# Fitting an antibody Fv to a bacterial acylphosphatase

The binder covered a patch of the acylphosphatase where the ends of two helices met the N terminus, the edge of a strand and a proline-rich loop near the C terminus.

Target sequence: MIAKHLILSGRVQGVGFRDWMVTRARRLALAGWVRNRADGTLEALVAGDAPAVEELLRACRRGPPLADVTDIVETFAEPPAEPGFVKRATG

Starting Fv: VH: EVQLVQSGRGLVRPGGSLRLSCAASGFTFSNSAMSWVRQGPGMGLEWVSTILMDGSLKYYVDSVKGRFTISRDNSKDTLFLHMTSLRAEDTAVYYCAKPLFEFSASRDFSSWGQGTLVTVSS VL: DIVMTQSPSTLSASVGDRVTITCRASQSIYNFLAWYQQKPGKAPKLLMYKSSNLHTGVPSRFSGSGSGTEFTLTISSLQTDDFATYYCQKTIYAPLTFGPGTKVEIK

Predicted starting complex, target first:
């Protein structure tokens, strides 16, 4: 089991990234959330079995078709309280 | 109504092989991770294996790794457990199980098959 | 791997008694714990999920509490239908380990 906090930089807002990530995370049975940040980055908490978290991270480096991910900062984190994966409001 | 209908009992010698099946109905099978749980004679419950919705990832308890393969056919709403190199300690009732919530990291098994007795004996 | 334990292993009780069963995890599993009831020859039945949520159709005399490493299942007034074996289970992150069970018997 692992949980990671992610900050994605680049063209990551306004390109359908949150909905794209929710769809993929749910198919991987991952817990967590994703939101836009006021500074233009995308923030996520992703938790689950290590192979599933790693697959989501791999997919996030490409993202949805219109995205241009220039960096992903990963840090270990505590898993979320809820077992689902949801969008959150901009923070 | 969710139903999980399992294959009938199996008797196998040590080192033998067996394939269990679990036919699902009453829910969207392809949206649900599926699991196998077993219970030896007079023993507690032991999680055996889980497969994700599209079969992309599979997880096993250590004691069956390399010997058991979980699989699914989403076109026929059927879950399988292919068991090889069977040992006496694999003797158990095998249940297929469905989690309460679709697309959730949590596997709270809300629906269970009737169980399939597998006996591994010389 | 997270070890799940239960106490007591066997409990003798009478109809009407308040029964408490304890489950412990060797590391925090937050609130990702389910409780099951099993009668001989039958598949387990889900009682509680996410530690304290009562599953549909389960009598309200069942309740669950706890988070982190210690969890309890309480039956407020034991009924004849409640003599069974009870299992807790870690529900997130493989392995999806069950506790060893608590058998509730007629006193």
């Amino acid at each position: 089991m692992i949980a990671k906090h992610l900050i994605l930089s680049g063209r990551v807002q306004g390109v359908g990234f949150r909905d794209w990530m929710v769809t993929r995370a749910r198919r991987l049975a991952l817990a967590g959330w994703v939101r836009n940040r006021a500074d233009g980055t995308l923030e996520a908490l992703v938790a689950g079995d290590a192979p599933a978290v790693e697959e989501l991270l791999r997919a996030c480096r490409r993202g949805p078709p219109l995205a241009d991910v220039t960096d992903i900062v990963e840090t270990f984190a505590e898993p979320p309280a809820e077992p689902g994966f949801v969008k959150r409001a901009t923070g | 109504e969710v139903q999980l209908v399992q294959s009938g009992r199996g008797l196998v010698r040590p080192g033998g092989s067996l394939r269990l099946s679990c036919a699902a109905s009453g829910f969207t099978f392809s949206n649900s991770a599926m699991s196998w749980v077993r219970q030896g004679p007079g023993m507690g419950l032991e999680w055996v294996s889980t497969i994700l919705m599209d079969g992309s990832l599979k997880y096993y308890v250590d004691s069956v790794k390399g010997r058991f393969t979980i699989s699914r056919d989403n076109s026929k709403d059927t879950l399988f457990l292919h068991m090889t190199s069977l040992r006496a300690e694999d003797t158990a009732v095998y249940y297929c199980a469905k989690p309460l919530f679709e697309f959730s990291a949590s596997r709270d098994f809300s629906s269970w098959g009737q169980g399939t007795l597998v006996t591994v004996s010389s | 791997d997270i070890v799940m334990t239960q106490s007591p292993s066997t409990l003798s009780a009478s109809v009407g008694d308040r029964v408490t069963i304890t489950c412990r995890a060797s590391q925090s599993i937050y609130n990702f714990l389910a409780w099951y009831q099993q009668k001989p020859g039958k598949a387990p039945k889900l009682l509680m999920y996410k530690s304290s949520n009562l599953h549909t159709g389960v009598p309200s005399r069942f309740s669950g509490s706890g988070s982190g490493t210690e969890f309890t299942l309480t039956i407020s007034s034991l009924q004849t239908d409640d003599f069974a074996t009870y299992y807790c289970q870690k529900t997130i992150y493989a392995p999806l380990t069950f506790g060893p069970g608590t058998k509730v018997e007629i006193k």

Nothing here was measured experimentally; all structures and binding effects were computational predictions. H: and L: mark the binder's heavy and light chains, unprefixed residues belong to the target, and numbering runs sequentially along each chain. Each candidate was made from, and compared with, the baseline, the best design up to that point.

## H:D54W

H:D54, in CDR-H2, had no steady contact with the target. With tryptophan there, the complex was predicted to form far less readily. The indole reached R27, so the contacts did not explain the loss; perhaps the aspartate helped shape its loop. The starting design remained the baseline.

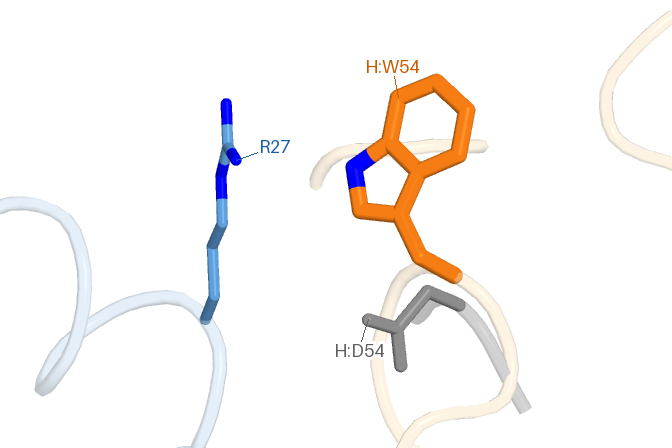
H:D54W beside R27, with the old side chain gray, the new one orange and target residues blue. These views use one predicted model apiece and draw its polar contacts as dashes; some don't hold up in repeat predictions, and the text doesn't count them.

## H:A33T and H:S104N

H:A33, in CDR-H1, made no lasting target contact, while H:S104, in CDR-H3, grazed A29 and P83. For this variant, predicted binding deteriorated sharply. It could not be placed reliably on the target, leaving no contacts to interpret, and the pair was dropped.

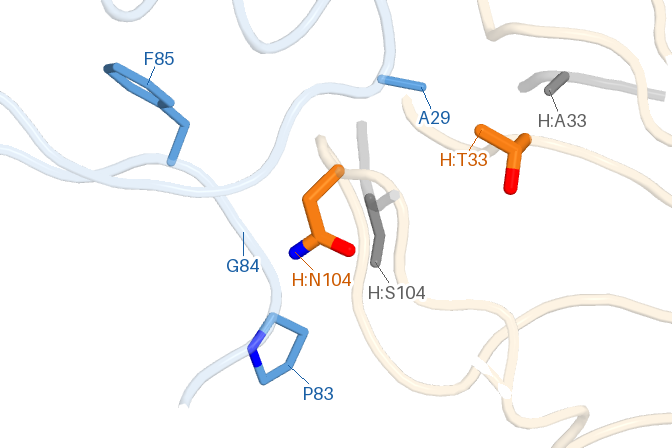
H:S104N and H:A33T with A29, P83, G84 and F85.

## H:S104E and L:F32W

Here H:S104 was changed along with L:F32, a CDR-L1 residue lying against A81, E82 and P83. As far as modelled binding went, the combination was strongly detrimental and was not kept. No dependable pose emerged. A glutamate near the largely nonpolar A29 and P83 may have been costly, though the swaps were not separated.

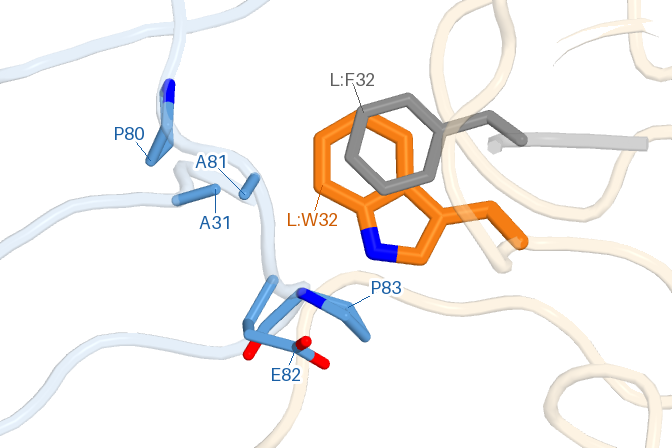
L:F32W with A31 and the P80 to P83 stretch.

## H:D54G and H:L57R

Both swaps fell in CDR-H2, where H:D54 stood clear of the target and H:L57 rested on P51 and A52. The model indicated severely impaired binding, so the baseline stood. The variant's position was uncertain. Glycine may have loosened the loop, or arginine may have suited that small hydrophobic patch poorly.

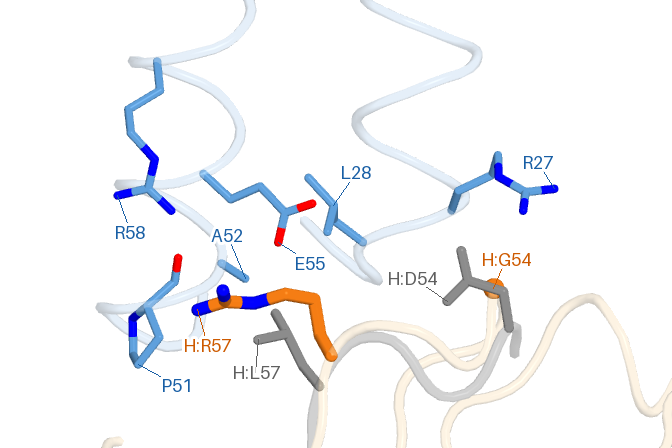
H:L57R and H:D54G with R27, L28, P51, A52, E55 and R58.

## H:S104N

This candidate changed only H:S104, the serine that brushed A29 and P83. The swap was classed as enhancing predicted affinity and entered the baseline. Asparagine packed against P83, suggesting that a slightly longer, uncharged side chain filled the space better. Its earlier failure alongside H:A33T evidently depended on context.

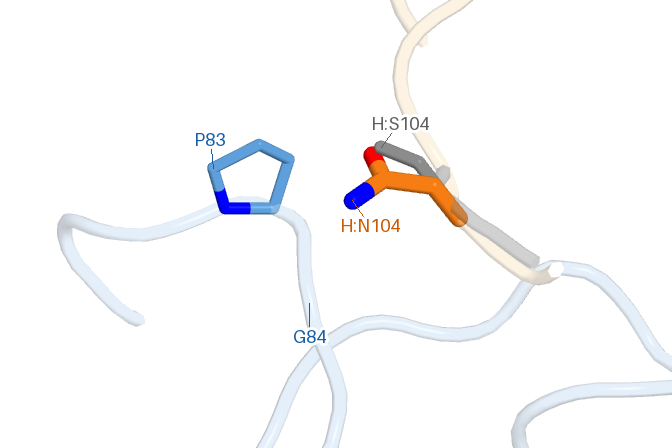
H:S104N beside P83 and G84.

## L:F32W and L:Y93E

In the new baseline, L:F32 touched only P83, and L:Y93, in CDR-L3, lay against M1 and D49. In this binder, the swaps together boosted predicted binding, and both were carried forward.

The tryptophan spanned M1, A81, E82 and P83. The glutamate packed on M1 and hydrogen-bonded to its backbone, while L:I92 also came into contact with M1. A broader ring and a hydrogen-bond acceptor plausibly secured the target's N terminus, though neither could be credited alone.

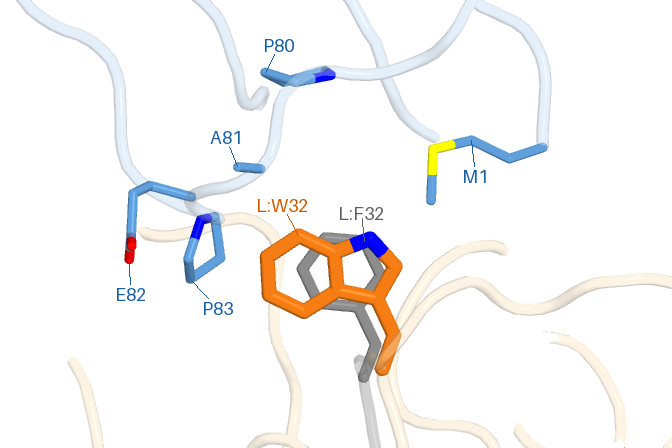
L:F32W with M1 and the P80 to P83 stretch.

## H:L57I and L:Y30M

H:L57 covered P51 and A52, while L:Y30, in CDR-L1, hydrogen-bonded to E78 and leaned on P79. With both replaced, the complex was expected to form much less readily, and the candidate was discarded. Isoleucine kept the leucine's partners, and methionine still met P79 but lacked the bond to E78. Losing the tyrosine's hydroxyl and ring was the more visible cost, although isoleucine's branching may also have mattered.

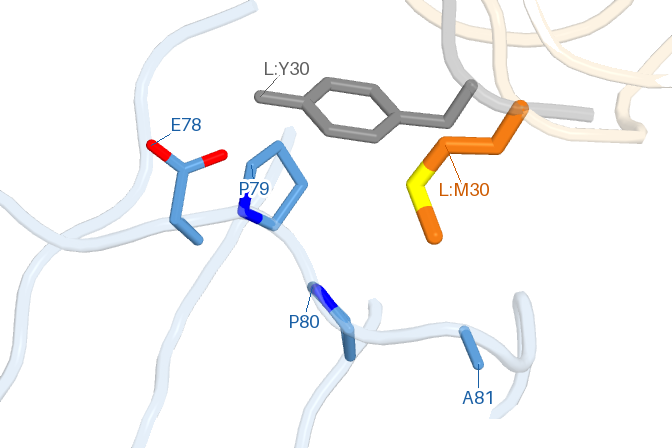
L:Y30M with E78, P79, P80 and A81.

## H:F103S and H:A105D

In CDR-H3, H:F103 lay across R26 and R27, and H:A105 nestled against L30 and A31, its backbone hydrogen-bonded to that of P83. For this variant, computed binding fell steeply, and neither swap was retained. The model found no convincing placement. Removing a ring from the arginines and pushing a charge into a snug nonpolar site were both plausible causes.

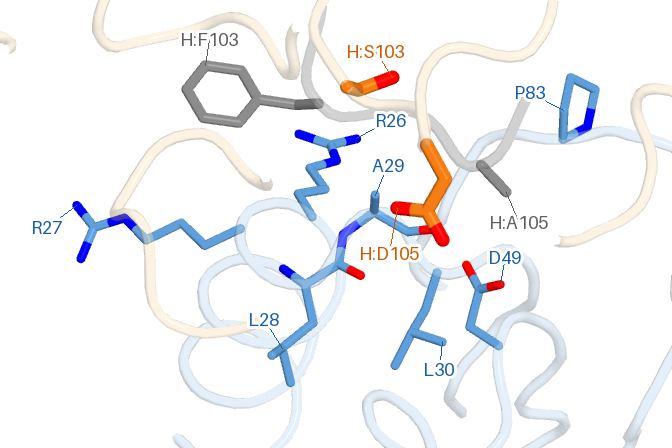
H:A105D and H:F103S, laid onto the earlier design's pose, with R26 to L30, D49 and P83.

## H:L52I

H:L52, in CDR-H2, made a hydrophobic contact with L28. As far as predicted binding went, the swap was about neutral. Isoleucine met L28 too, suggesting that either isomer could supply the needed nonpolar surface. The baseline kept its leucine.

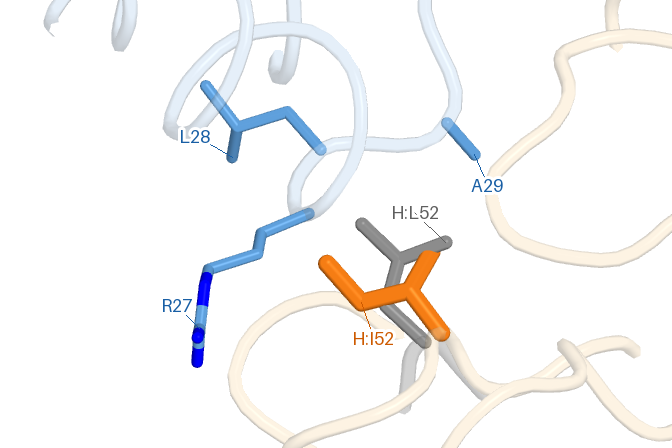
H:L52I with R27, L28 and A29.

## H:S106Y

H:S106, in CDR-H3, sat against P83. The model pointed to greatly weakened binding with tyrosine, so serine stayed. No trustworthy pose was obtained, but this lone swap suggested that a large ring was hard to accommodate without disturbing the loop's fit around P83.

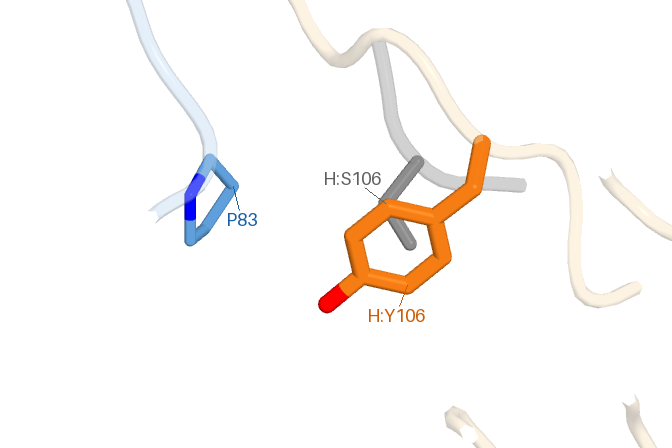
H:S106Y beside P83.

## L:N31E and L:I92V

L:N31, in CDR-L1, only skimmed A81, and L:I92, in CDR-L3, touched M1. The pair was classed as roughly neutral for predicted affinity and was not adopted. Valine still reached M1, while glutamate found no steady partner. L:W32 traded A81, E82 and P83 for P79, hinting that it could settle on either part of that loop.

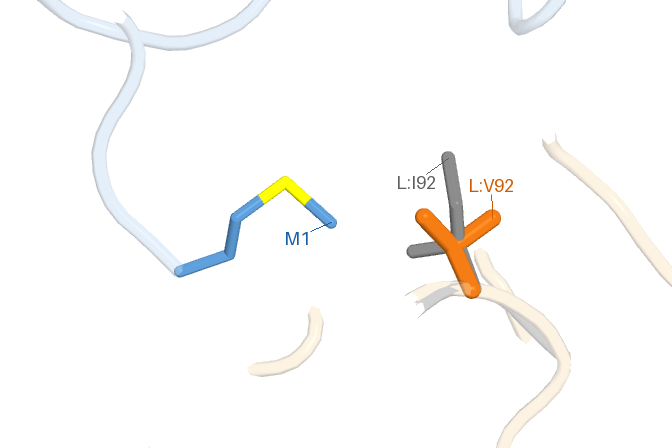
L:I92V beside M1.

## H:A105P and L:I92Y

H:A105 contacted L30, A31 and the P83 backbone, and L:I92 rested on M1. In this binder, the swaps drastically reduced predicted binding, and the baseline was unchanged. The pose was unresolved. Proline has no backbone NH to donate and restricts loop geometry, so it may have broken the pairing with P83; tyrosine's bulk could also have contributed.

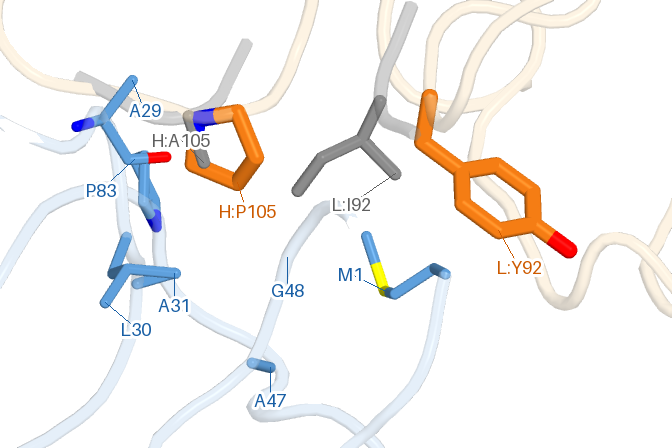
H:A105P and L:I92Y with M1, A29, L30, A31, A47, G48 and P83.

## H:A33T and L:I92M

This candidate revisited H:A33, which had no steady target partner, and L:I92, which lay against M1. With these swaps, the complex was predicted to form more readily, and the candidate became the baseline.

Methionine reached A31 and P83 instead of M1, threonine just brushed A29, and L:E93 gained contact with G48. The flexible, unbranched methionine offered the more obvious explanation, but was not tested alone. H:A33T and H:S104N now coexisted despite failing as a pair earlier, perhaps because the light chain had changed.

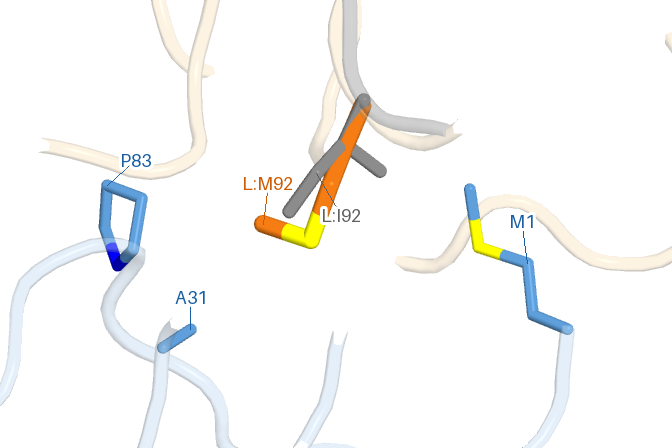
L:I92M with M1, A31 and P83.

## H:F103D and L:M92L

H:F103 covered R26 and R27, while L:M92 bridged A31 and P83. For this variant, modelled binding worsened greatly, and it was set aside.

Aspartate touched only R26, without a salt bridge, and leucine turned to M1 and G48. H:A105 lost its bond to P83, H:S106 lost its packing there, and L:K50 exchanged its E82 salt bridge for a bond to the A81 backbone. L:E93 gained contact with D49 and a bond to the M1 backbone, apparently too little to offset the looser hold on the proline-rich loop.

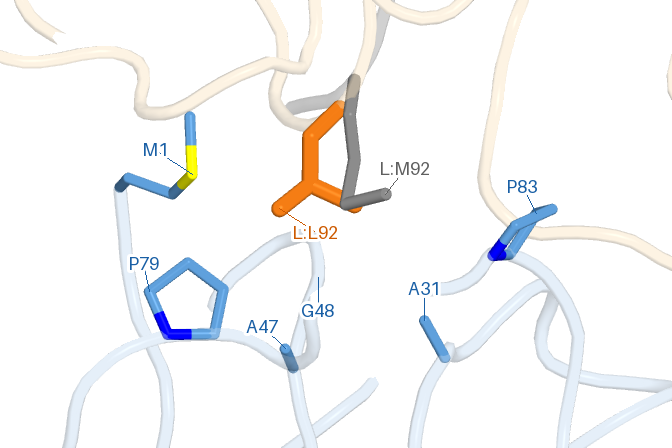
L:M92L with M1, A31, A47, G48, P79 and P83.

## H:F103E and H:S106W

These CDR-H3 swaps replaced the ring on R26 and R27 and the serine against P83. For predicted binding they were highly detrimental, and neither was kept.

Glutamate likewise touched only R26 and formed no salt bridge. Tryptophan reached P83, but the H:A105 backbone bond and L:M92 packing there disappeared. L:E93 left G48 and bonded to the M1 backbone. Either the missing phenyl ring or the added bulk could have unseated CDR-H3.

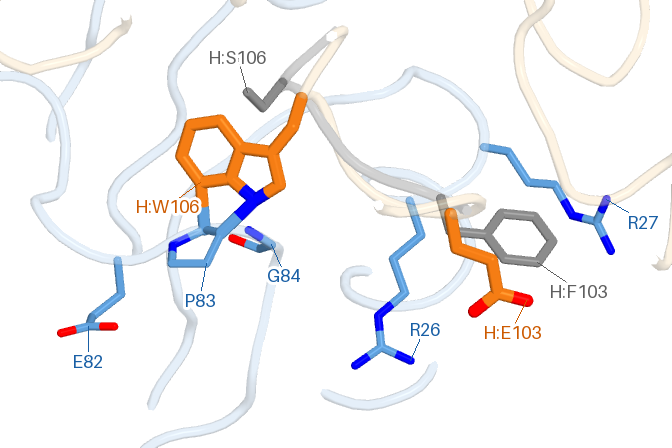
H:F103E and H:S106W with R26, R27, E82, P83 and G84.

## The final design and what the target wanted

The best design carried H:A33T, H:S104N, L:F32W, L:I92M and L:Y93E. Its interface was confidently modelled, and its predicted binding was far better than that of the starting Fv.

Final Fv: VH: EVQLVQSGRGLVRPGGSLRLSCAASGFTFSNSTMSWVRQGPGMGLEWVSTILMDGSLKYYVDSVKGRFTISRDNSKDTLFLHMTSLRAEDTAVYYCAKPLFEFNASRDFSSWGQGTLVTVSS VL: DIVMTQSPSTLSASVGDRVTITCRASQSIYNWLAWYQQKPGKAPKLLMYKSSNLHTGVPSRFSGSGSGTEFTLTISSLQTDDFATYYCQKTMEAPLTFGPGTKVEIK

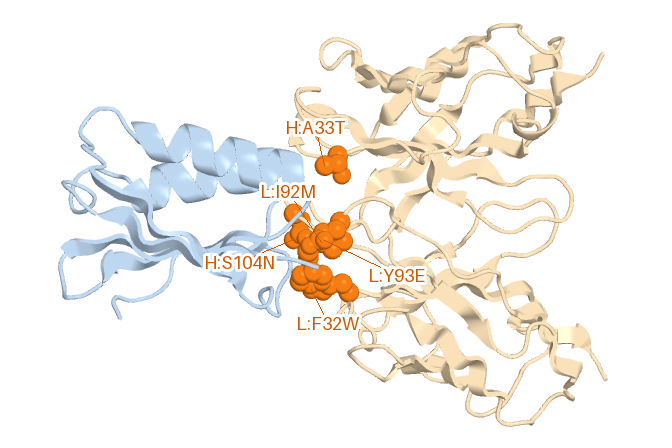
The final complex, with the target pale blue, the binder pale orange and the changed side chains as orange spheres.

The predictions favored a close fit around P83: asparagine at H:104, small residues at H:105 and H:106, an intact H:A105 backbone bond, and methionine at L:92. They also favored covering M1 with L:W32 and L:E93. L:Y30 joined them there and packed on P79, although its E78 bond was absent from the final model.

On the helices, the preferred surface was nonpolar, with H:F103 over R26 and R27, leucine or isoleucine at H:52 against L28, and H:L57 on P51 and A52. Salt bridges from H:R107 to D49 and from L:K50 to E82 persisted in the final model, as did the L:A94 backbone bond to D49, but these positions were never varied.

The clearest things to avoid were tryptophan at H:54 and tyrosine at H:106, each unfavorable alone. Candidates that replaced H:F103 or H:A105 also fared badly, though always with a second swap. Even beside two arginines, the predictions favored designs that kept the aromatic ring over those that offered an acid.